Binder substitutions against an Arf-GAP domain-containing protein

The target is an Arf-GAP domain-containing protein from Mesangiospermae.

Target sequence: MNEKANVSKELNAKHKKILEGLLKLPENKECADCKAKGPRWASVNLGIFICMQCSGIHRSLGVHISKVRSATLDTWLPEQVAFIQHMGNEKANNYWEAELPPNYDRVGIENFIRAKYVS

Starting minibinder sequence: MSLAEQIESTKGMIRMHTSIMDPLAALMRKLAPLIAAAIAAGLTGTPEYKHNKRMYDAYKPHYKFNREAKKDLKRELARVQRAMKAANQ

Backbone model:
């Protein structure tokens, strides 16, 4: 079933403004995984904003682990927008990086992401 | 956002988490007896066991993540419903 067919052009425009505002929040100015500035992609089921490189890695994890959408180009379901507005990078990483030391080196980002979400 | 809109948005997020959790639970329910049988048979060194264990261990934290988020949203829903009931009195 294509649930995106029920998102009007007007609702999609409203969603894009909400997402734009969320990207300006301090916790969302960096990719949730590699900390690169200016993420424009998201995992809508994890409630995080991620950069293009990390989004490609997330796609390889499987849909039961991560569902990737562009924050600027894709149409989102209303519940996906509401959820990432509720979650964001800080709350999500309180769970996924709970035991990570500060300033942990994220070199080898694919291995880092796999260990973070698929271990 | 009105209280009525907040209620519907929160219900939508709860349904989204349920739709993520149900397939994860089904996958874990299928894997668990295979893992247990392999342990009982001493087959923990096999590629089949290692794959099944890896998948189960990958799904479990995702199930828990969604369960905790759903619990938080259920508490939020109850709070907003009480606020709406109070506002209508």
């Amino acid at each position: 079933m294509n649930e995106k067919a029920n998102v009007s052009k007007e609702l999609n425009a409203k969603h894009k403004k909400i997402l734009e505002g969320l990207l300006k929040l301090p916790e969302n100015k960096e990719c949730a995984d590699c900390k690169a500035k200016g993420p424009r992609w998201a995992s809508v089921n994890l409630g995080i904003f991620i950069c293009m490189q990390c989004s490609g890695i997330h796609r390889s994890l499987g849909v039961h682990i991560s569902k990737v959408r562009s924050a600027t180009l894709d149409t989102w379901l209303p519940e996906q927008v509401a959820f990432i507005q509720h979650m964001g990078n800080e709350k999500a990483n309180n769970y996924w990086e709970a035991e990570l030391p500060p300033n942990y080196d994220r070199v080898g980002i694919e291995n880092f992401i796999r260990a973070k979400y698929v271990s | 956002m009105s209280l009525a809109e907040q209620i519907e948005s929160t219900k939508g997020m709860i349904r989204m988490h349920t739709s993520i959790m149900d397939p994860l639970a089904a996958l874990m329910r299928k894997l668990a007896p295979l893992i247990a049988a392999a342990i009982a048979a001493g087959l923990t060194g096999t590629p089949e066991y290692k794959h099944n264990k890896r998948m189960y261990d990958a799904y479990k934290p995702h199930y828990k993540f969604n369960r905790e988020a759903k619990k938080d949203l259920k508490r939020e829903l109850a709070r907003v419903q009480r606020a709406m009931k109070a506002a209508n009195q």

All structures and outcomes described here are computed predictions that have not been checked by experiment.

1. Should the combination of Ala58Ile, His62Phe and Glu76Arg be avoided? In the starting binder, Ala58 touches target Val118 and Glu76 grazes target His86, while His62 sits against target Ile65, Trp96 and Tyr117 and hydrogen-bonds to the Tyr117 backbone. Yes, predicted binding drops sharply. The variant cannot be placed reliably on the target, so no contacts explain the loss, and no single substitution can be blamed. The starting design remains the parent sequence.

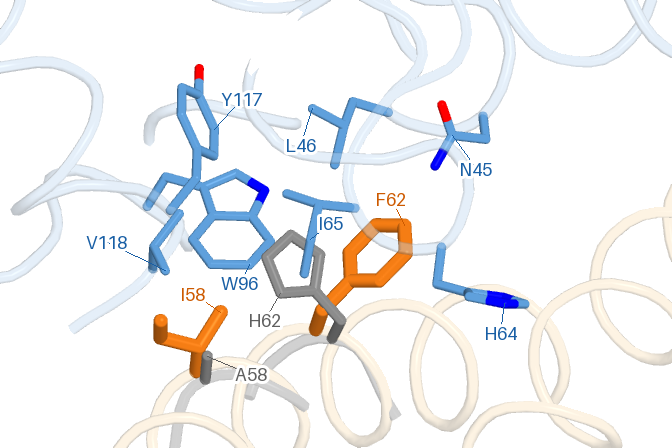
His62Phe and Ala58Ile are laid onto the earlier pose near target Ile65, Trp96, Tyr117 and Val118, with old side chains gray, new ones orange and target residues blue. In every panel, a dashed line is a polar contact in that particular model; the description keeps to bonds found in a majority of the models.

2. Is the binder predicted to be better with Met16Tyr, which replaces a methionine lying against target Asn45, Glu79, Gln80 and Phe83? No, it is predicted to be comparable, and the parent sequence stays. The binder adopts a different pose, in which Tyr16 meets target Leu46, Tyr95 and Trp96 and hydrogen-bonds to the Leu46 backbone. The result therefore says little about whether tyrosine fits the original site.

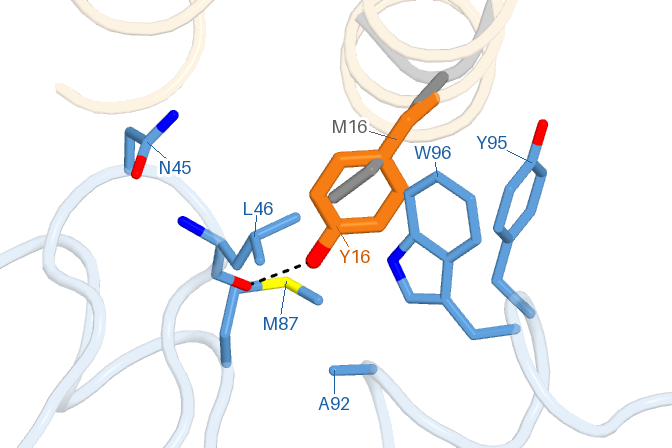
Met16Tyr is shown near target Leu46, Tyr95 and Trp96, with the old binder laid onto the new pose.

3. Is the effect of Glu68Met on affinity positive, negative or null, given that binder Glu68 has no lasting contact with the target? The predicted effect is positive, and Met68 joins the parent sequence. It rests against target Tyr95, whose aromatic ring probably suits a flexible, nonpolar side chain better than a charged carboxylate.

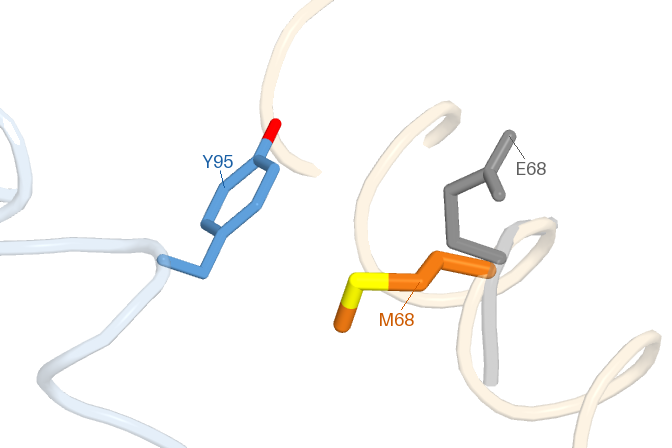
Glu68Met is shown beside target Tyr95.

4. Could Phe65Met boost affinity by replacing the ring that nestles among target Leu46, Phe83, Met87, Tyr95 and Trp96? No, predicted binding falls greatly, and Phe65 stays. Met65 reaches only Tyr95, and binder Met13 loses its contact with target Phe83. This hydrophobic patch seems to need the breadth of a ring, which a slender chain cannot supply.

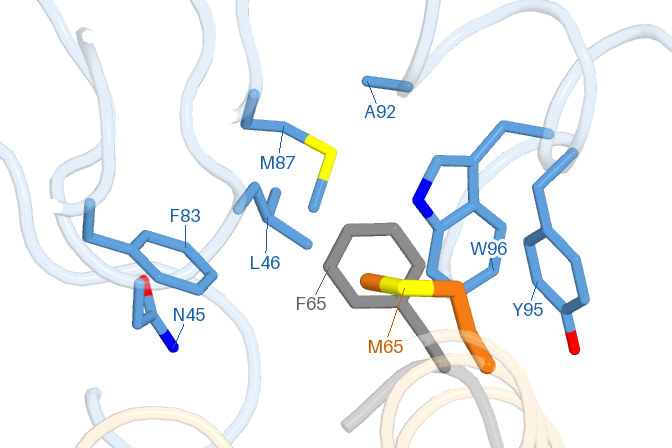
Phe65Met is shown among target Leu46, Phe83, Met87, Tyr95 and Trp96.

5. Should Pro61Lys be avoided, given that the proline touches target Trp96 and its backbone hydrogen-bonds to target Tyr95? No, it boosts predicted binding and is carried forward. Lys61 keeps both interactions and also lies against Tyr95. Nearby, binder Arg54 gains a hydrogen bond to the backbone of target Val118, and binder Met55 meets the same valine. Removing proline may relax the binder's second helix, while lysine's long hydrocarbon stem offers more surface for packing.

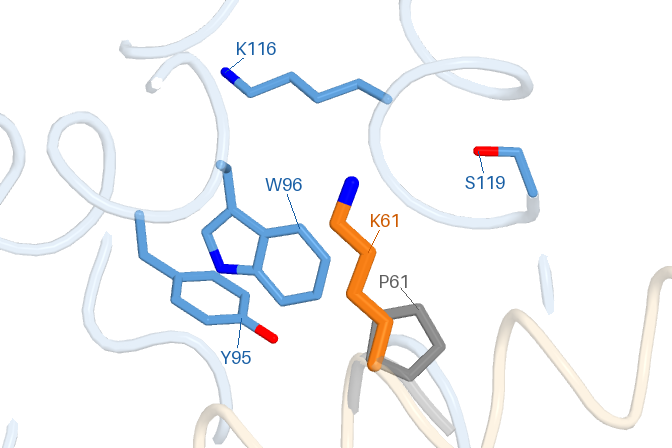
Pro61Lys is shown with target Tyr95, Trp96, Lys116 and Ser119.

6. Is the variant with Ile35Val, Tyr63His and Met84Tyr, at three positions with no regular target contact, predicted to be the better binder? No, it is predicted to be comparable, and the parent sequence is unchanged. The new residues do not engage the target either, which probably explains why they matter so little.

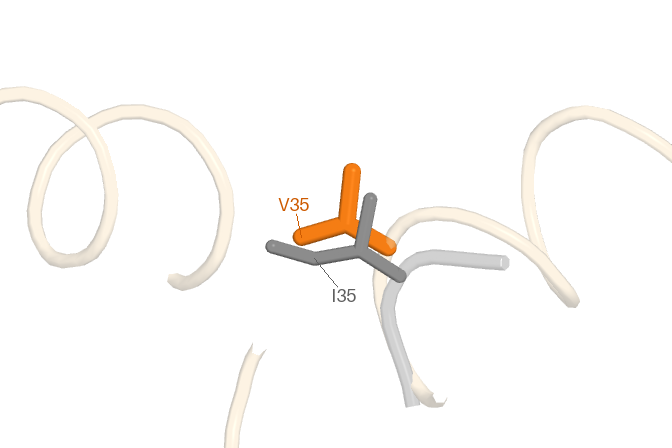
Ile35Val is shown with no target residue close enough to be drawn.

7. Is the joint effect of His17Phe, Ala58Ser and Lys61Val positive, negative or null? In the parent sequence, His17 touches target Phe83, Ala58 touches target Val118, and Lys61 engages target Tyr95 and Trp96. The effect on predicted affinity is strongly negative, so none is kept. All three positions retain their partners, and Ser58 adds a hydrogen bond to the backbone of target Ser119. However, binder Arg54 trades its hydrogen bond for packing against Val118 and Ser119, and binder Met55 leaves Val118. These shifts hardly explain so large a loss, though valine's modest helix propensity might contribute.

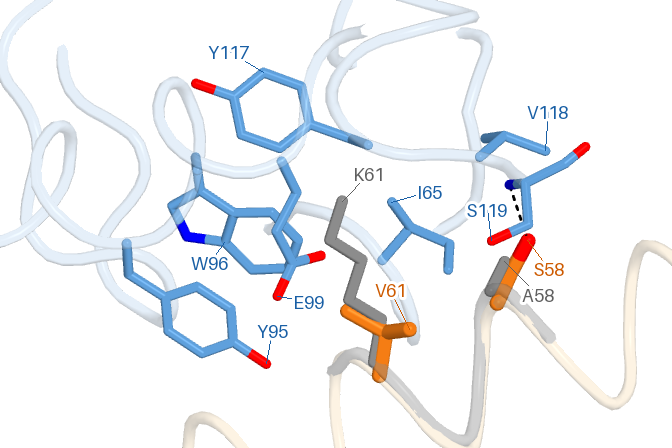
Lys61Val and Ala58Ser are shown near target Tyr95, Trp96, Val118 and Ser119.

8. Could Met16Arg, His17Phe and Leu73Ala together boost affinity? Binder Met16 lies along target Glu79, Gln80 and Phe83, His17 shares Phe83, and Leu73 rests on target His86. No, they are predicted to reduce binding, and the parent sequence stands. Arg16 loses Phe83 and comes near the positive charge of target Lys67, Phe17 keeps Phe83, and Ala73 only brushes His86. Repulsion and thinner packing may outweigh the contacts gained by binder Met13 with target His86 and binder Phe65 with target Ala92.

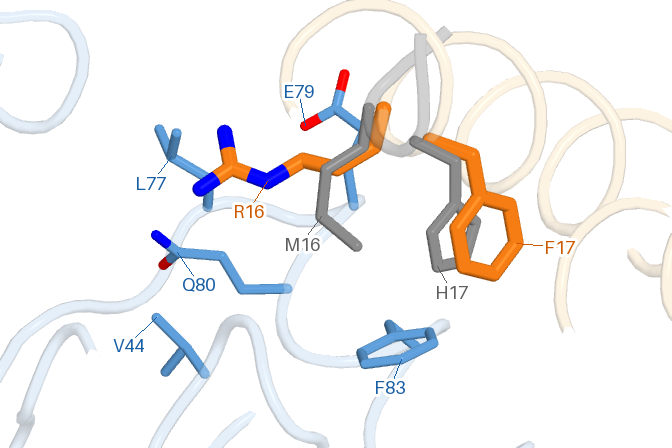
Met16Arg and His17Phe are shown near target Glu79, Gln80 and Phe83.

9. Should His62Met be avoided, given the histidine's packing against target Ile65, Trp96 and Tyr117 and its hydrogen bond to the Tyr117 backbone? Not necessarily; it is predicted to be neutral, though the parent sequence keeps His62. Met62 lacks the hydrogen bond but holds all three neighbors and adds target Leu46. Binder Lys61 swaps its Tyr95 hydrogen bond for bonds to the backbones of target Ala115 and Lys116, while binder Arg54 and Met55 release target Val118. The gains and losses appear to balance.

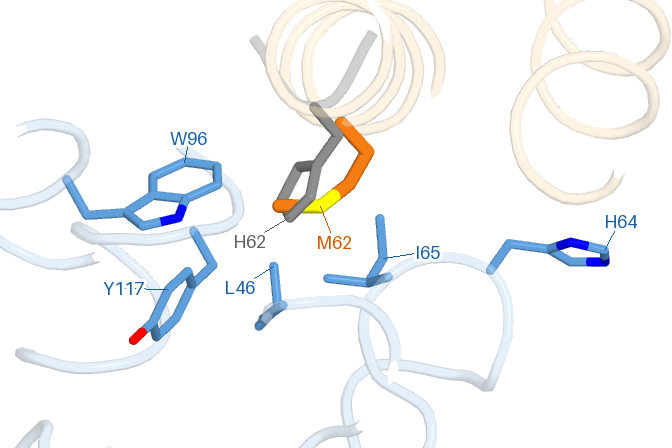
His62Met is shown among target Leu46, Ile65, Trp96 and Tyr117.

10. Is the binder predicted to be better with Leu24Pro, Ala58Gly and Tyr59Trp, where the old residues touch target His64, Val118 and Ile65, respectively? No, it is predicted to be much worse, and the variant is set aside. Trp59 still meets Ile65, but Gly58 only skims the target's last residues, and neither Pro24 nor binder Leu27 holds His64. Binder Arg54 and Met55 lose Val118, although binder Lys64 gains target Tyr95. Proline and glycine both tend to destabilize helices, so either could contribute.

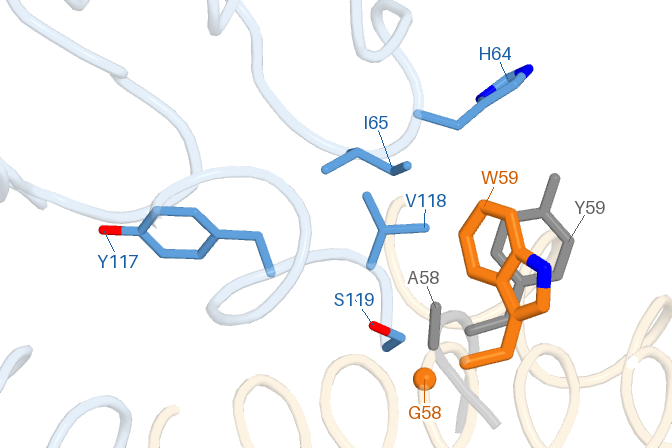
Ala58Gly and Tyr59Trp are shown near target His64, Ile65 and Val118.

11. Is the effect of Ala58Tyr positive, negative or null, where alanine's methyl group meets target Val118? It is strongly negative for predicted affinity, and Ala58 stays. Tyr58 reaches target Ile65 as well as Val118, but binder Tyr59 loses Ile65, and binder Arg54 and Met55 lose Val118. The large ring probably crowds out its neighbors, and a new hydrogen bond from binder Asp72 to target His86 does not compensate.

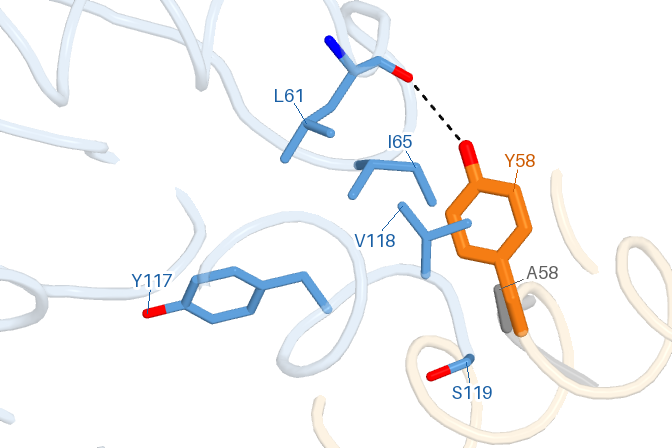
Ala58Tyr is shown with target Leu61, Ile65, Tyr117 and Val118.

12. Could Gly12Lys, Asp57Thr and His62Pro strengthen binding? Binder Gly12 grazes target Glu79, Asp57 grazes target Ser119, and His62 engages target Ile65, Trp96 and Tyr117. No, predicted binding is far weaker, and none is retained. Lys12 still only grazes Glu79 and Thr57 settles against Ser119, but Pro62 keeps just Ile65. Binder Arg54, Met55 and Tyr59 also lose contacts, although binder Lys61 gains some. A proline that distorts the helix and underfills its site is a plausible cause, but it is not tested alone.

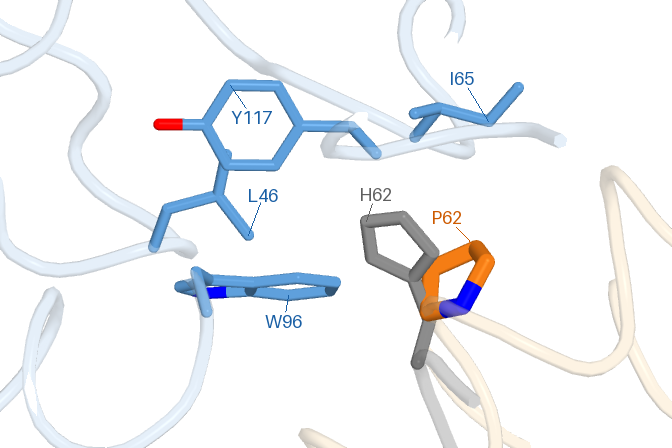
His62Pro is shown with target Leu46, Ile65, Trp96 and Tyr117.

13. Should Met16Ile be avoided, where the methionine spans target Glu79, Gln80 and Phe83? Yes, predicted binding drops steeply, so Met16 stays. Ile16 loses Gln80, binder Met13 shifts from Phe83 to target His86, and binder Ile20 moves against Phe83. Farther away, binder Arg54 and Met55 lose target Val118. The shorter, branched isoleucine probably cannot match methionine's reach, which may alter how the binder sits.

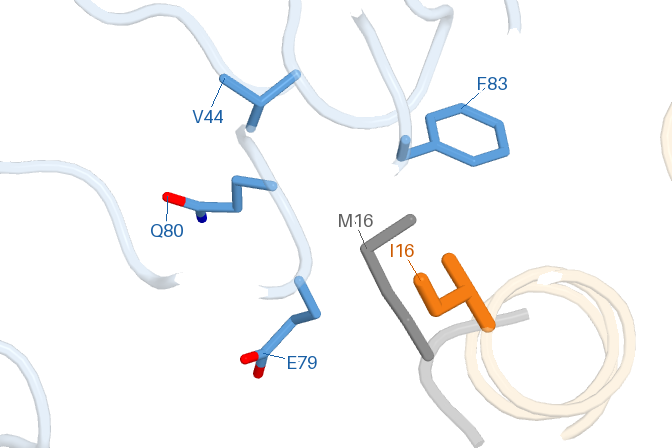
Met16Ile is shown near target Val44, Glu79, Gln80 and Phe83.

14. Is the variant with His17Val, Pro23Asp and Asp72Glu predicted to be the better binder? Binder His17 touches target Phe83, Pro23 brushes target His64, and Asp72 has no consistent partner. Yes, it is predicted to be better, and all three enter the parent sequence. Val17 and Asp23 keep the old contacts, while Glu72 hydrogen-bonds to target His86 and forms a salt bridge with target Lys91. Binder Phe65 also gains target Ala92. Glutamate's extra reach may help, as may removing a proline from the first helix, but the contributions cannot be separated.

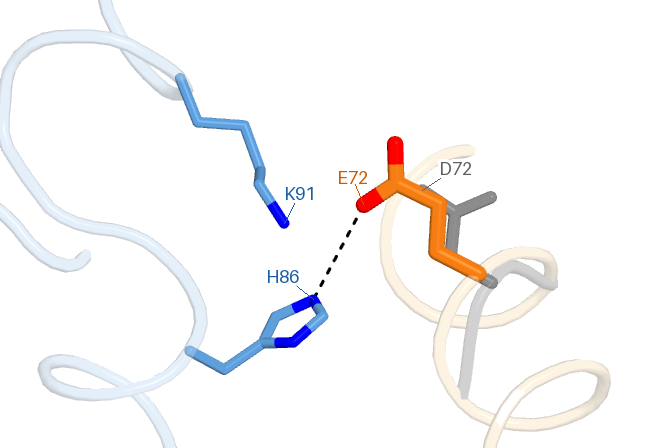
Asp72Glu is shown with target His86 and Lys91.

15. Is the effect of Leu27Met positive, negative or null, where the leucine leans on target His64? The predicted effect on affinity is null, and Leu27 is retained. Met27 makes the same contact, suggesting that either nonpolar side chain covers the histidine adequately.

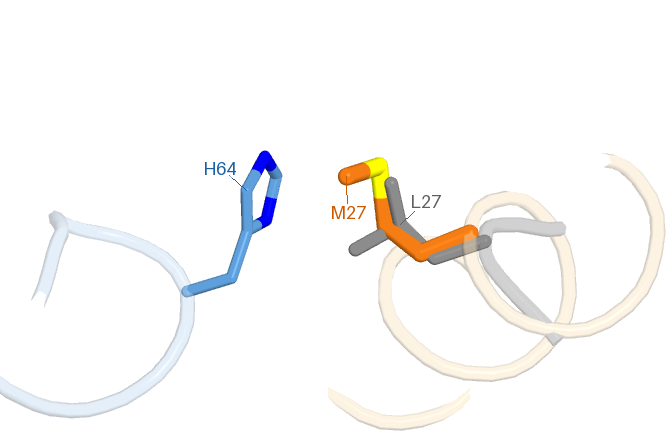
Leu27Met is shown beside target His64.

16. Could Ala58Asn boost affinity at the alanine's contact with target Val118? No, predicted binding stays level, and the parent sequence is unchanged. Asn58 keeps Val118 and hydrogen-bonds to both the backbone and side chain of target Ser119. Binder Arg54 and Met55 lose Val118, however, and binder Lys61 exchanges its hydrogen bond to target Tyr95 for one to the backbone of target Lys116. The new bonds seem only to repay what is lost.

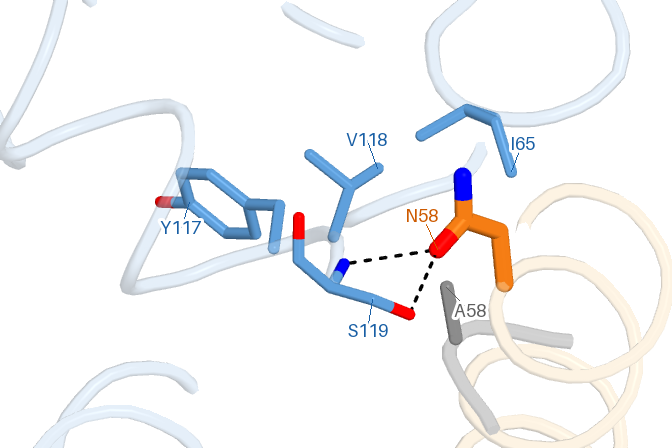
Ala58Asn is shown near target Ile65, Tyr117, Val118 and Ser119.

17. Should the combination of Asn66Phe, Glu72Asp and Glu76Asp be avoided? Binder Asn66 and Glu76 have no stable target contact, while Glu72 pairs with target His86 and Lys91. Not necessarily; it is predicted to be neutral, though it is not carried forward. Asp72 loses both bonds and, like Asp76, only skims His86, while Phe66 gains target Asn45. Either the new packing offsets the loss, or the Glu72 bonds matter less than their chemistry suggests.

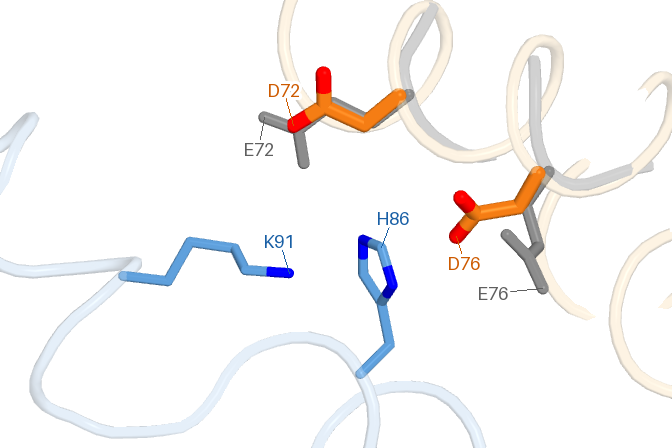
Glu72Asp and Glu76Asp are shown with target His86 and Lys91.

The best design overall is variant 14, which is predicted to bind far better than the starting sequence. It carries His17Val, Pro23Asp, Pro61Lys, Glu68Met and Asp72Glu.

Final sequence: MSLAEQIESTKGMIRMVTSIMDDLAALMRKLAPLIAAAIAAGLTGTPEYKHNKRMYDAYKKHYKFNRMAKKELKRELARVQRAMKAANQ

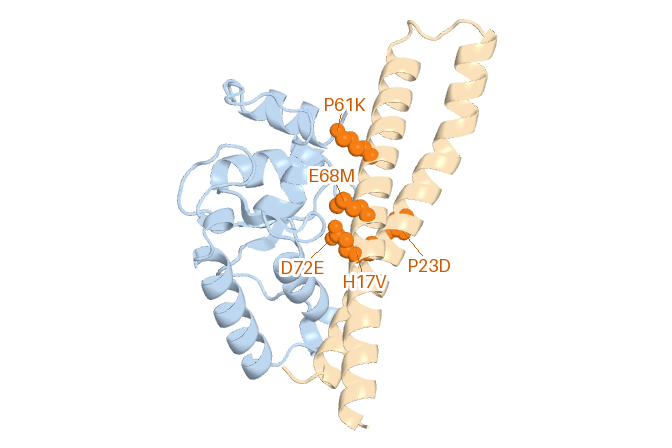
The final complex is shown with the target pale blue, the binder pale orange and the side chains that differ from the start as orange spheres.

The predictions favor a binder that covers the target's hydrophobic surface around Phe83, Tyr95 and Trp96. On the binder's second helix, that means an aromatic ring at 65, a flexible nonpolar chain at 68, and lysine in preference to proline at 61. Either histidine or methionine at 62 fills the site beside target Ile65 and Tyr117, and a compact residue such as alanine or asparagine suits 58, facing target Val118. Glutamate at 72 reaches target His86 and Lys91, although its individual value is uncertain. On the first helix, methionine is favored at 16 in this pose, and leucine or methionine serves at 27.

The predictions disfavor methionine at 65, isoleucine at 16 and a bulky tyrosine at 58. Less certainly, because they appear only in combinations, they also argue against arginine at 16 and against introducing proline or glycine into the contacting helices. An added contact is best judged together with what the neighboring residues lose.